# Nanobody variants against a DUF4174 domain-containing protein

The target is a DUF4174 domain-containing protein from Gammaproteobacteria; the sequence used here may be one domain of a longer protein. The binder is a nanobody of 120 residues. Both chains are numbered sequentially from their first residue, so the nanobody positions do not follow an antibody numbering scheme.

Target sequence: MRKFLLASLFSTLIGAGSAGAATLDDLQWDYRVIAVFTPTDTAGEQAAGELSNTVGIAGRDIAWFVASPDAMHSNLSQPIERSSITALHDTGGFQAVLVGKDGGVKARQSESLDIKAFFDEIDSMPMRQQEMQQQ

Starting nanobody: EVQLVESGGGLVQAGGSLRLSCAASGFTVSEYSMYWYRQAPGKEREWVAAINYKGSTKYADSVKGRFTISRDNSKNTVYLQMNSLKPEDTAVYYCNVRITLDTTRAQFYWGQGTQVTVSS

Backbone model:
Amino acid sequence: MRKFLLASLFSTLIGAGSAGAATLDDLQWDYRVIAVFTPTDTAGEQAAGELSNTVGIAGRDIAWFVASPDAMHSNLSQPIERSSITALHDTGGFQAVLVGKDGGVKARQSESLDIKAFFDEIDSMPMRQQEMQQQ
Amino acid sequence: EVQLVESGGGLVQAGGSLRLSCAASGFTVSEYSMYWYRQAPGKEREWVAAINYKGSTKYADSVKGRFTISRDNSKNTVYLQMNSLKPEDTAVYYCNVRITLDTTRAQFYWGQGTQVTVSS
Repeated sequence: MRKFLLASLFSTLIGAGSAGAATLDDLQWDYRVIAVFTPTDTAGEQAAGELSNTVGIAGRDIAWFVASPDAMHSNLSQPIERSSITALHDTGGFQAVLVGKDGGVKARQSESLDIKAFFDEIDSMPMRQQEMQQQ
Repeated sequence: EVQLVESGGGLVQAGGSLRLSCAASGFTVSEYSMYWYRQAPGKEREWVAAINYKGSTKYADSVKGRFTISRDNSKNTVYLQMNSLKPEDTAVYYCNVRITLDTTRAQFYWGQGTQVTVSS
């Protein structure tokens, strides 16, 4: 388990046991989020491998997380509090969730991870279209 | 049906202030993220400010400290307070929302825009 101190406008409590992993609220406006919930650790490893090998993640400012029963995988080096991620999961089985930079859920997938479909959803948004014009 | 109607634009001297309004109908503004964009003549449309469903706000670097987005839920209206206006702020200002209404597909809605002209 990784620990951090959060330096934010909402303050970090030093030495009081409140210093911990960031939450998804700390990513708002800076990252889009893909969160994947898998029923087994093996499925989680497969999803993390797929995300790790996909071109276009960084260019869309995507932080991704794969939560399986015994593990959490991510492309961020900073740990994110598991409970803030699992709050997105609204079923008992597999789910993949896309969260926009504004913190709102934009799409859910209930059968399997389809990263291209999430990219298409992101690329349809006016804020993303503006980003692409400035790149 | 979803509609967005901007108002409050006009001619103002540099250093002046204007408040833009975006009156919404067909949805509740506090349930969605609301955005302001602007488009100057001969330029691409650019994002200016956003307010999300939780009331958290974000601004483009060019307007930080000068512009404030807010909402009045009782009037179903989003505002853009623009202070310390510069000639570079001259543009048509649009409000925007992304909505999923009784379908599996989201739609983007734009207002007609309101002209802001800042004279030097």

The site on the target has three parts. One is a loop and strand edge running from Asp102 to Lys106, with two glycines, Gly103 and Gly104, in the middle. The second is the C-terminal segment from Glu121 to Gln133, mostly helical, which offers Met125, Pro126 and Met127 as greasy surface. The third is a small patch around Asp25, Gln28 and Trp29.

In the starting model, the nanobody's CDR1 and CDR2 cover the first and third parts. Ser33 and Tyr35 hydrogen-bond to target Asp102, Asn52 reaches Gln28, Trp29 and Asp102, and Lys54 forms a salt bridge with Asp25. CDR3 and several framework residues, among them Tyr37, Trp47 and Trp110, lie against the C-terminal segment.

Computation supplies every structure and every binding outcome on this page; nothing here is measured in a laboratory. Each variant is compared with the current lead, meaning the best design up to that point.

## 1. Arg98Glu and Ala106Leu

Both mutations are in CDR3. In the double mutant, target binding is predicted to be enhanced, and the pair becomes the current lead. Before the change, Arg98 forms a salt bridge with target Glu121 but also sits close to Lys106, another positive charge. Glu98 pairs with Lys106 instead, at the price of some closeness to the negative Asp102. Ala106 makes only marginal contact with Glu121, whereas Leu106 lies against Lys106, Glu121 and Met125. Elsewhere, the hydrogen bond from binder Tyr35 to Asp102 disappears. A better charge match and a larger greasy surface plausibly both help, but this variant cannot say how much each contributes.

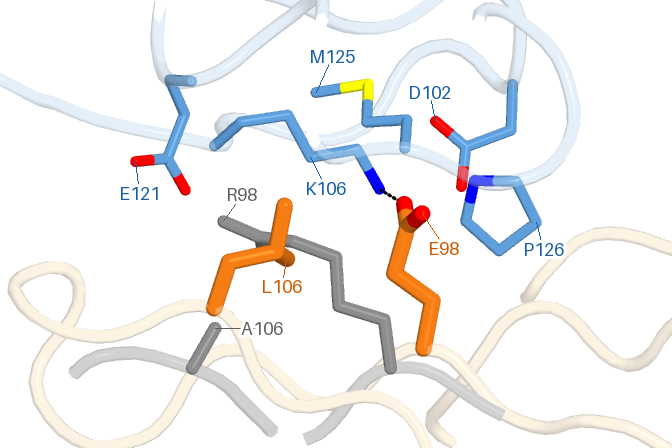
Close-up of Arg98Glu and Ala106Leu, with old side chains in gray, new ones in orange, and target residues Asp102, Lys106, Glu121, Met125 and Pro126 in blue. These views use one predicted model apiece and draw its polar contacts as dashes; the text goes by what most predictions agree on, which may be fewer bonds.

## 2. Thr28Asp

Taken alone, the Thr28Asp variant may well bind the target about as tightly as the current lead, according to the prediction, and the lead stays unchanged. Position 28 is in CDR1. Neither the threonine nor the aspartate has a steady contact with the target, so the new negative charge probably has nothing nearby to attract or repel.

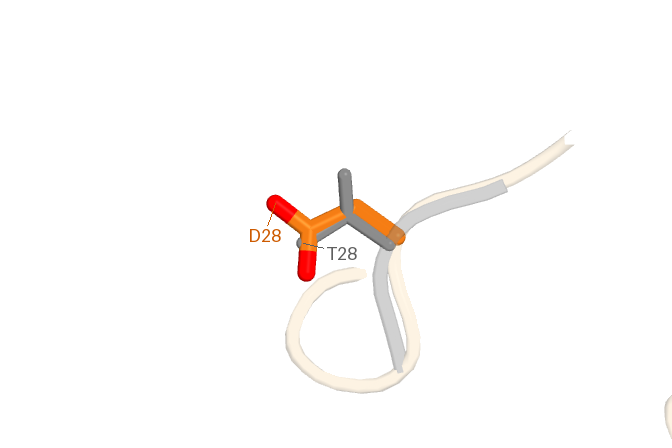
Close-up of Thr28Asp, where no target residue is close enough to be drawn.

## 3. Tyr53Phe

The Tyr53Phe variant's predicted binding to the target outperforms that of the current lead, so the mutation is carried forward. Tyr53, in CDR2, rests on target Gly103 and hydrogen-bonds to its backbone. Phenylalanine differs only by lacking the hydroxyl group. That hydrogen bond is therefore gone, while the ring now touches both Gly103 and Gly104. The bond appears dispensable, perhaps because the hydroxyl pays a cost for leaving water that the bond does not fully repay.

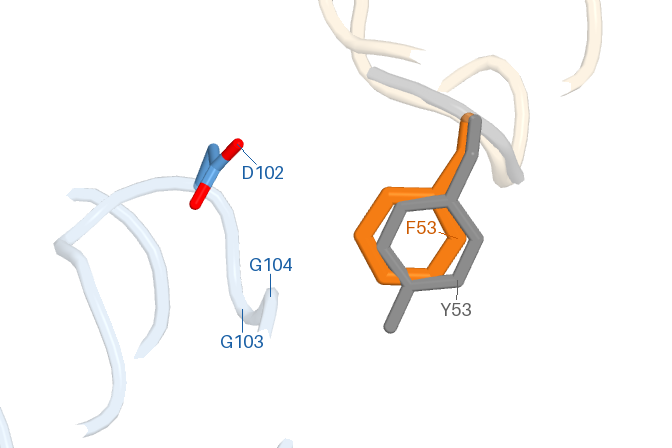
Close-up of Tyr53Phe, with target residues Asp102, Gly103 and Gly104 drawn.

## 4. Ala50Arg

Mutant Ala50Arg; the target binding is predicted to be greatly diminished, and the current lead remains in place. Ala50 is a CDR2 residue whose small side chain sits against target Trp29. With arginine there, the modelling settles on no reliable placement of the nanobody, so there are no new contacts to read. The likeliest reason is size: a long, charged side chain has to fit where a methyl group was.

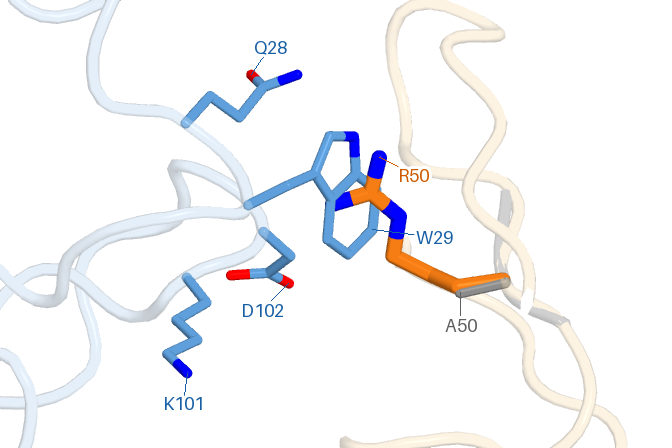
Close-up of Ala50Arg laid onto the earlier design's pose, with target residues Gln28, Trp29, Lys101 and Asp102 drawn.

## 5. Ser33Arg and Thr100Glu

Taken together, Ser33Arg and Thr100Glu may well give a variant that binds the target far less tightly than the current lead, by prediction. Neither is kept. Ser33, in CDR1, touches target Asp102 and hydrogen-bonds to it; Thr100, in CDR3, only grazes Val105 and Lys106. The double mutant yields no trustworthy pose, so its contacts are unknown. On charge alone, an arginine near Asp102 and a glutamate near Lys106 look reasonable, which hints that bulk may be the problem. Which mutation does the damage remains open.

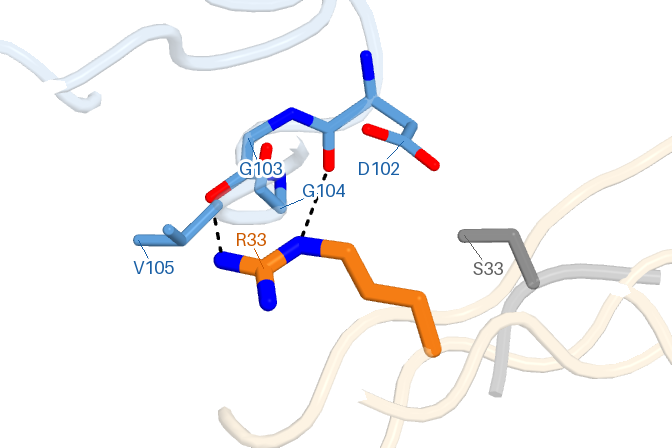
Close-up of Ser33Arg, with target residues Asp102, Gly103, Gly104 and Val105 drawn.

## 6. Asn52Glu

The Asn52Glu variant's predicted binding to the target falls far short of the current lead's, and asparagine stays. Asn52 is a central CDR2 residue: it hydrogen-bonds to target Gln28, lies against Trp29, and also hydrogen-bonds to the backbone of Asp102. Glu52 keeps the Gln28 bond and the Trp29 contact but loses the one to Asp102. Binder Ser56 also drops its bond to Gln28, although Tyr35 gains one to Asp102. Bringing a negative charge toward negative Asp102 is a plausible cause.

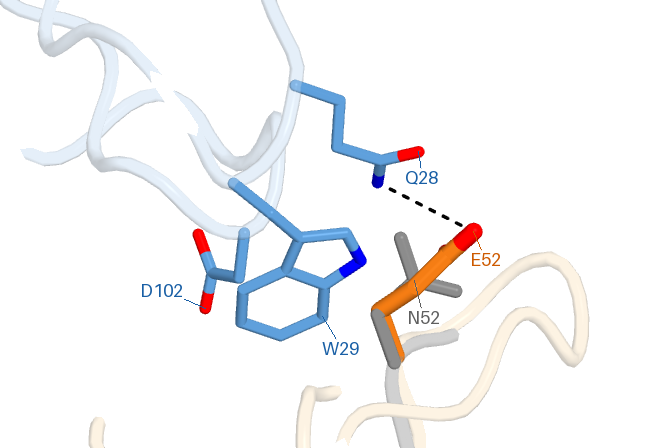
Close-up of Asn52Glu, with target residues Gln28, Trp29 and Asp102 drawn.

## 7. Thr104Tyr

Mutant Thr104Tyr; the target binding is predicted to be preserved, with no change of lead. This CDR3 position has only a marginal contact with target Glu121, and that remains true with tyrosine. The larger aromatic side chain finds no substantial new surface, which fits the neutral result.

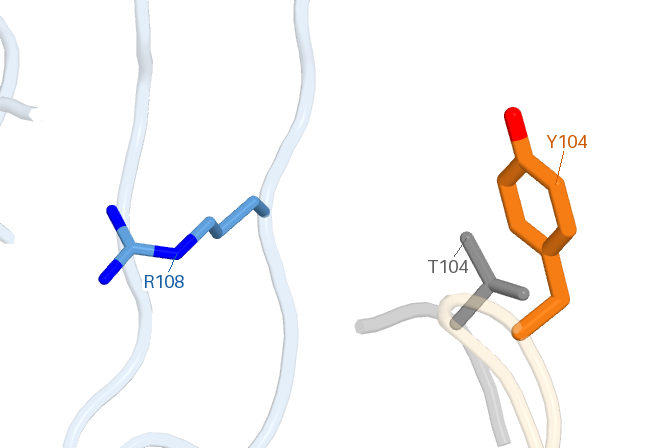
Close-up of Thr104Tyr, with target residue Arg108 drawn.

## 8. Ser33Ala

Taken alone, the Ser33Ala variant may well bind the target more tightly than the current lead, by prediction, and it takes over as lead. Ser33 hydrogen-bonds to target Asp102. Alanine cannot do so through its side chain, though it still touches the same residue. Meanwhile binder Tyr35 gains both a hydrogen bond to Asp102 and direct contact with it, and Phe53 loses its contact with Gly104. One reading is that Tyr35 takes over the polar role at Asp102, leaving a small nonpolar residue sufficient at position 33.

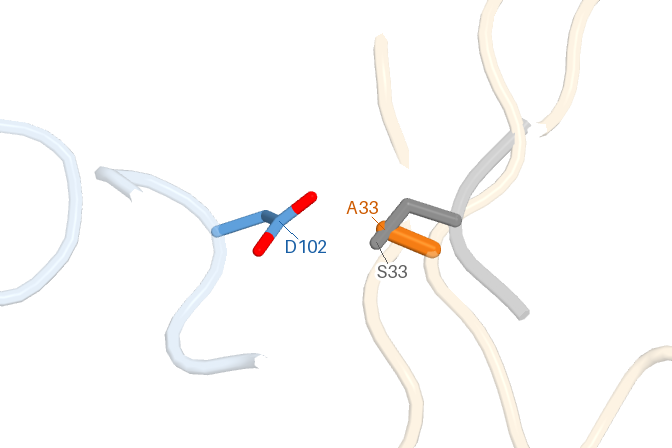
Close-up of Ser33Ala, with target residue Asp102 drawn.

## 9. Asn96Gln

The Asn96Gln variant's predicted binding to the target parallels that of the current lead, which is retained. Asn96 is at the start of CDR3 and comes only marginally near target Pro126. Glutamine has the same amide group on a slightly longer chain, and its contact is just as slight. Little changes in the chemistry or at the interface.

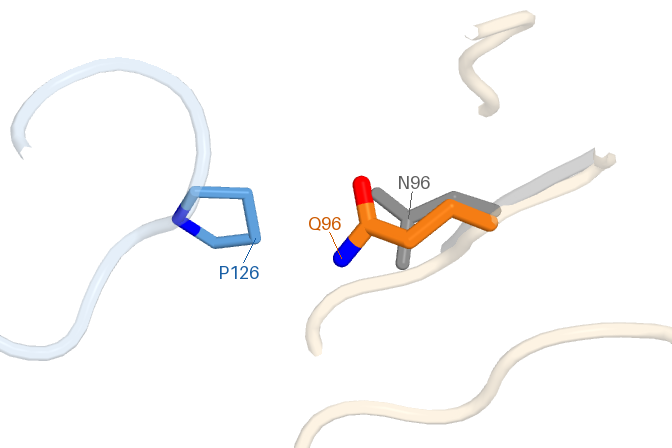
Close-up of Asn96Gln, with target residue Pro126 drawn.

## 10. Leu106Ala

Mutant Leu106Ala; the target binding is predicted to be severely diminished, so leucine is retained. In the current lead, Leu106 lies against target Lys106 and Met125. Alanine loses both contacts, and what remains is a hydrogen bond from the binder's own backbone to Glu121. The loss of greasy surface beside Met125 is the probable reason. This single mutation also isolates position 106, showing that the lead depends on its leucine in the model.

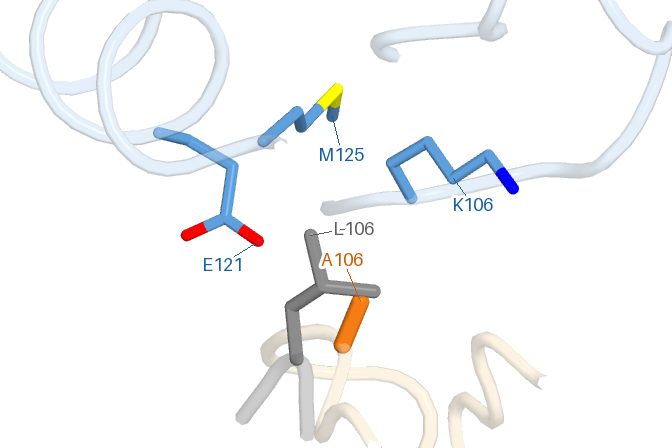
Close-up of Leu106Ala, with target residues Lys106, Glu121 and Met125 drawn.

## 11. Thr28Asp and Glu31Lys

Taken together, Thr28Asp and Glu31Lys may well leave the nanobody binding the target about as tightly as the current lead, by prediction. They are not carried forward. Both positions are in CDR1, and neither has a steady target contact before or after the change. Reversing the charge at position 31 seems to matter little, presumably because no target residue is close enough to respond.

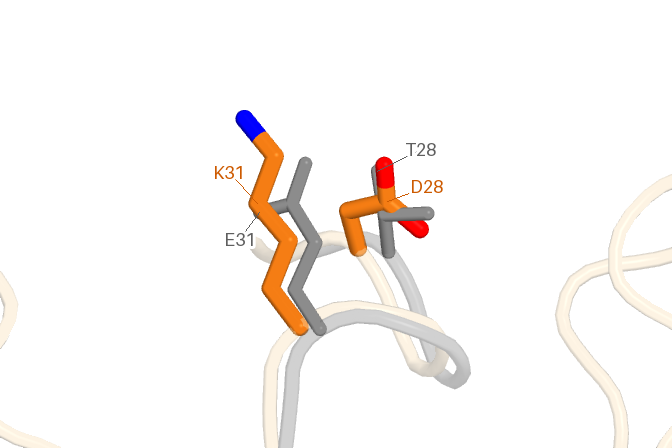
Close-up of Thr28Asp and Glu31Lys, where no target residue is close enough to be drawn.

## 12. Leu106Tyr

The Leu106Tyr variant's predicted binding to the target underperforms the current lead by a wide margin, and Leu106 stays. Tyrosine keeps the contacts with target Lys106 and Met125 and adds one with Glu121, so the local contacts do not explain the drop. The one recorded loss is at a distance, where binder Tyr35 no longer lies against Asp102. The larger, more polar side chain may fit less comfortably than leucine.

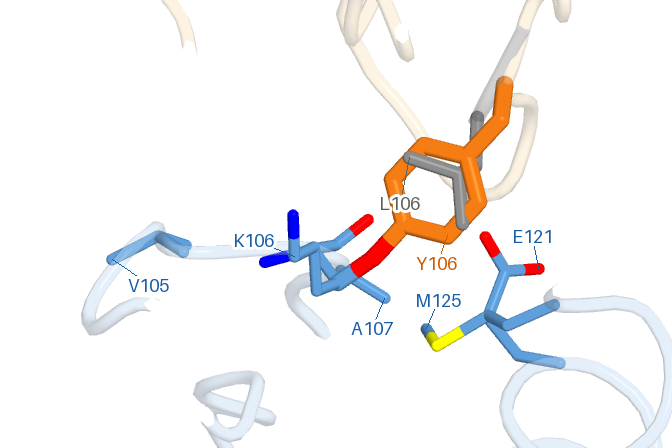
Close-up of Leu106Tyr, with target residues Val105, Lys106, Ala107, Glu121 and Met125 drawn.

## 13. Phe53Val and Thr57Gly

In the double mutant Phe53Val and Thr57Gly, target binding is predicted to be diminished, and the current lead holds. Both positions are in CDR2. Phe53 rests on target Gly103, and Val53 has no steady contact; Thr57 barely reaches Trp29, and Gly57 does not. Around them, Asn52 loses its contact with Asp102 and its hydrogen bond to that residue's backbone, and Ser56 loses its bond to Gln28. The smaller side chains may support the loop less well, but the two effects cannot be separated.

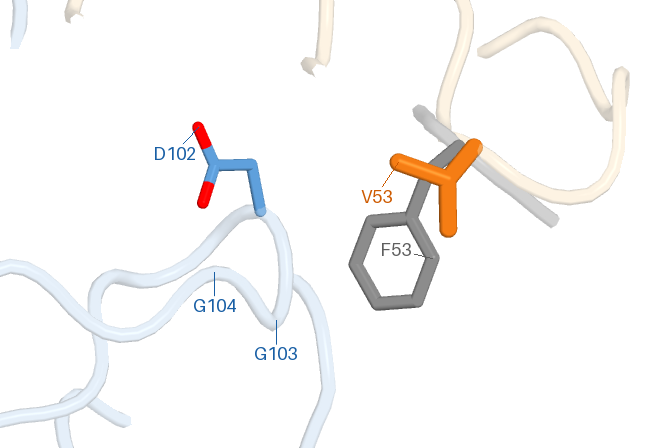
Close-up of Phe53Val, with target residues Asp102, Gly103 and Gly104 drawn.

## 14. Asn52Asp

Taken alone, the Asn52Asp variant may well bind the target less tightly than the current lead, by prediction, so Asn52 remains. Aspartate is almost the same size as asparagine but negatively charged. It keeps the hydrogen bond to target Gln28, yet loses its contacts with Trp29 and Asp102, including the bond to the Asp102 backbone. Ser56 loses its bonds to Gln28 and Trp29, and Phe53 its contact with Gly103. Because size barely changes, repulsion from Asp102 is the natural suspect.

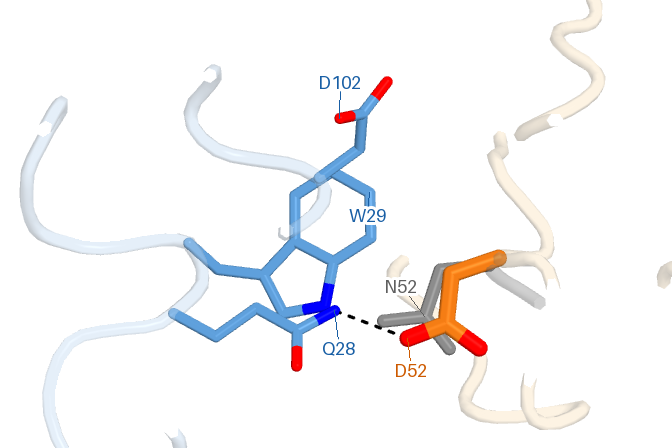
Close-up of Asn52Asp, with target residues Gln28, Trp29 and Asp102 drawn.

## 15. Thr103Gly

The Thr103Gly variant's predicted binding to the target parallels that of the current lead, which does not change. Thr103, in CDR3, has no steady target contact. Gly103 of the binder gains a hydrogen bond between its backbone and that of target Arg108. The extra bond brings no visible advantage; glycine's added flexibility may offset it.

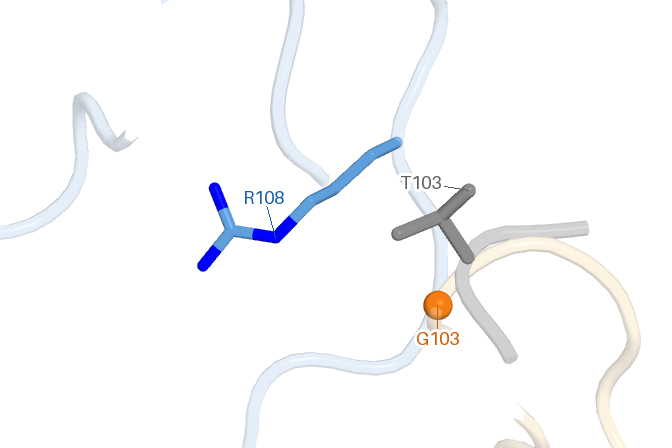
Close-up of Thr103Gly, with target residue Arg108 drawn.

## 16. Phe53Asp

Mutant Phe53Asp; the target binding is predicted to be preserved, and the current lead keeps its phenylalanine. Aspartate gives up the contact with target Gly103 and finds no steady replacement. That the prediction barely moves suggests this contact contributes little by itself. The contacts do not show what, if anything, compensates.

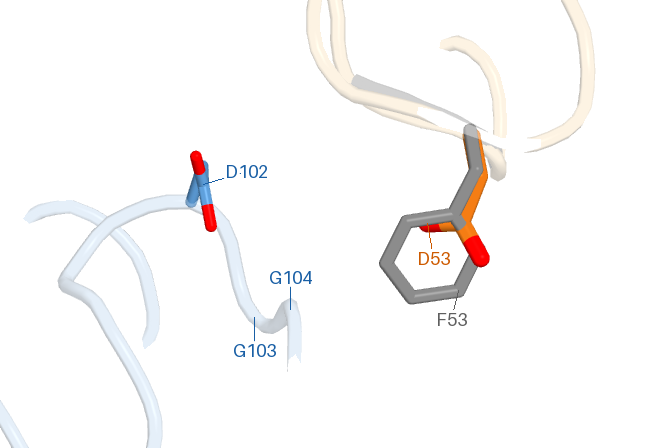
Close-up of Phe53Asp, with target residues Asp102, Gly103 and Gly104 drawn.

## 17. Leu106Val

Taken alone, the Leu106Val variant may well bind the target less tightly than the current lead, by prediction, and it is not adopted. Valine is nonpolar like leucine but shorter. It loses contact with target Lys106 and Met125, touching Glu121 instead and hydrogen-bonding to it through the binder's backbone. The shorter side chain probably covers too little of the greasy surface.

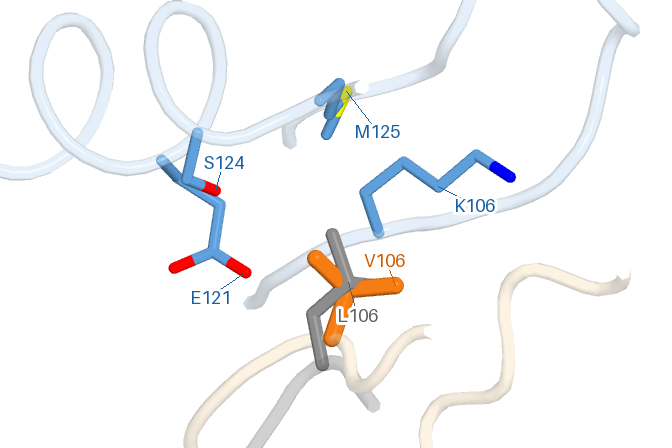
Close-up of Leu106Val, with target residues Lys106, Glu121, Ser124 and Met125 drawn.

## The final design

The best design overall is the variant from section 8, which combines Arg98Glu, Ala106Leu, Tyr53Phe and Ser33Ala. Its predicted binding is far better than the starting nanobody's, and its modelled interface is confident.

Final nanobody: EVQLVESGGGLVQAGGSLRLSCAASGFTVSEYAMYWYRQAPGKEREWVAAINFKGSTKYADSVKGRFTISRDNSKNTVYLQMNSLKPEDTAVYYCNVEITLDTTRLQFYWGQGTQVTVSS

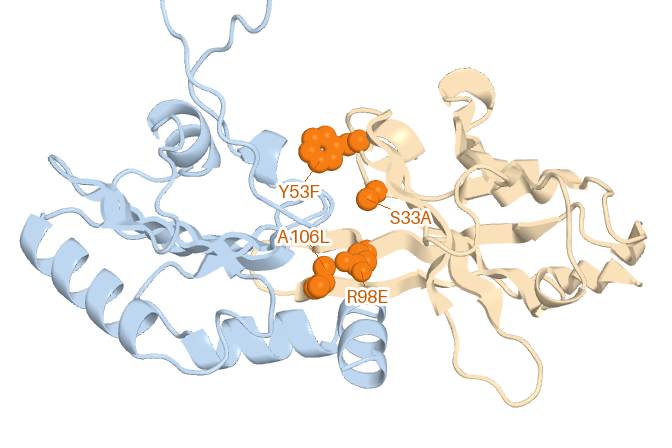
The whole final complex, with the target in pale blue, the binder in pale orange, and the side chains that differ from the start shown as orange spheres.

## What this target wants from a binder

The predictions favor a medium-sized, nonpolar side chain at binder position 106, beside target Lys106 and Met125. Leucine is preferred there over alanine, valine and tyrosine, so both reach and shape seem to count. A negative charge at position 98 suits Lys106, though its benefit is only seen together with Leu106.

Around target Asp102, the predictions favor a neutral, polar Asn52 and a small residue at position 33. Alanine does better than serine there, while arginine fails only in company with Thr100Glu, so its own effect is uncertain. Acidic residues at position 52 are best avoided. Position 50, against Trp29, appears to need something small, although arginine is the only alternative tried.

Position 53 is more forgiving. Phenylalanine is preferred to tyrosine, yet aspartate is predicted to match it, and the weaker valine variant also carries Thr57Gly. Changes at positions 28, 96, 103 and 104 offer little by themselves, as they have slight or no steady side-chain contact with the target.

Tyr35, Tyr37, Trp47, Lys54, Phe108 and Trp110 also carry much of the modelled interface: the aromatic residues mostly cover the Met125 to Met127 stretch, and Lys54 pairs with Asp25. None of them is varied here, so keeping them is a sensible default rather than a tested rule.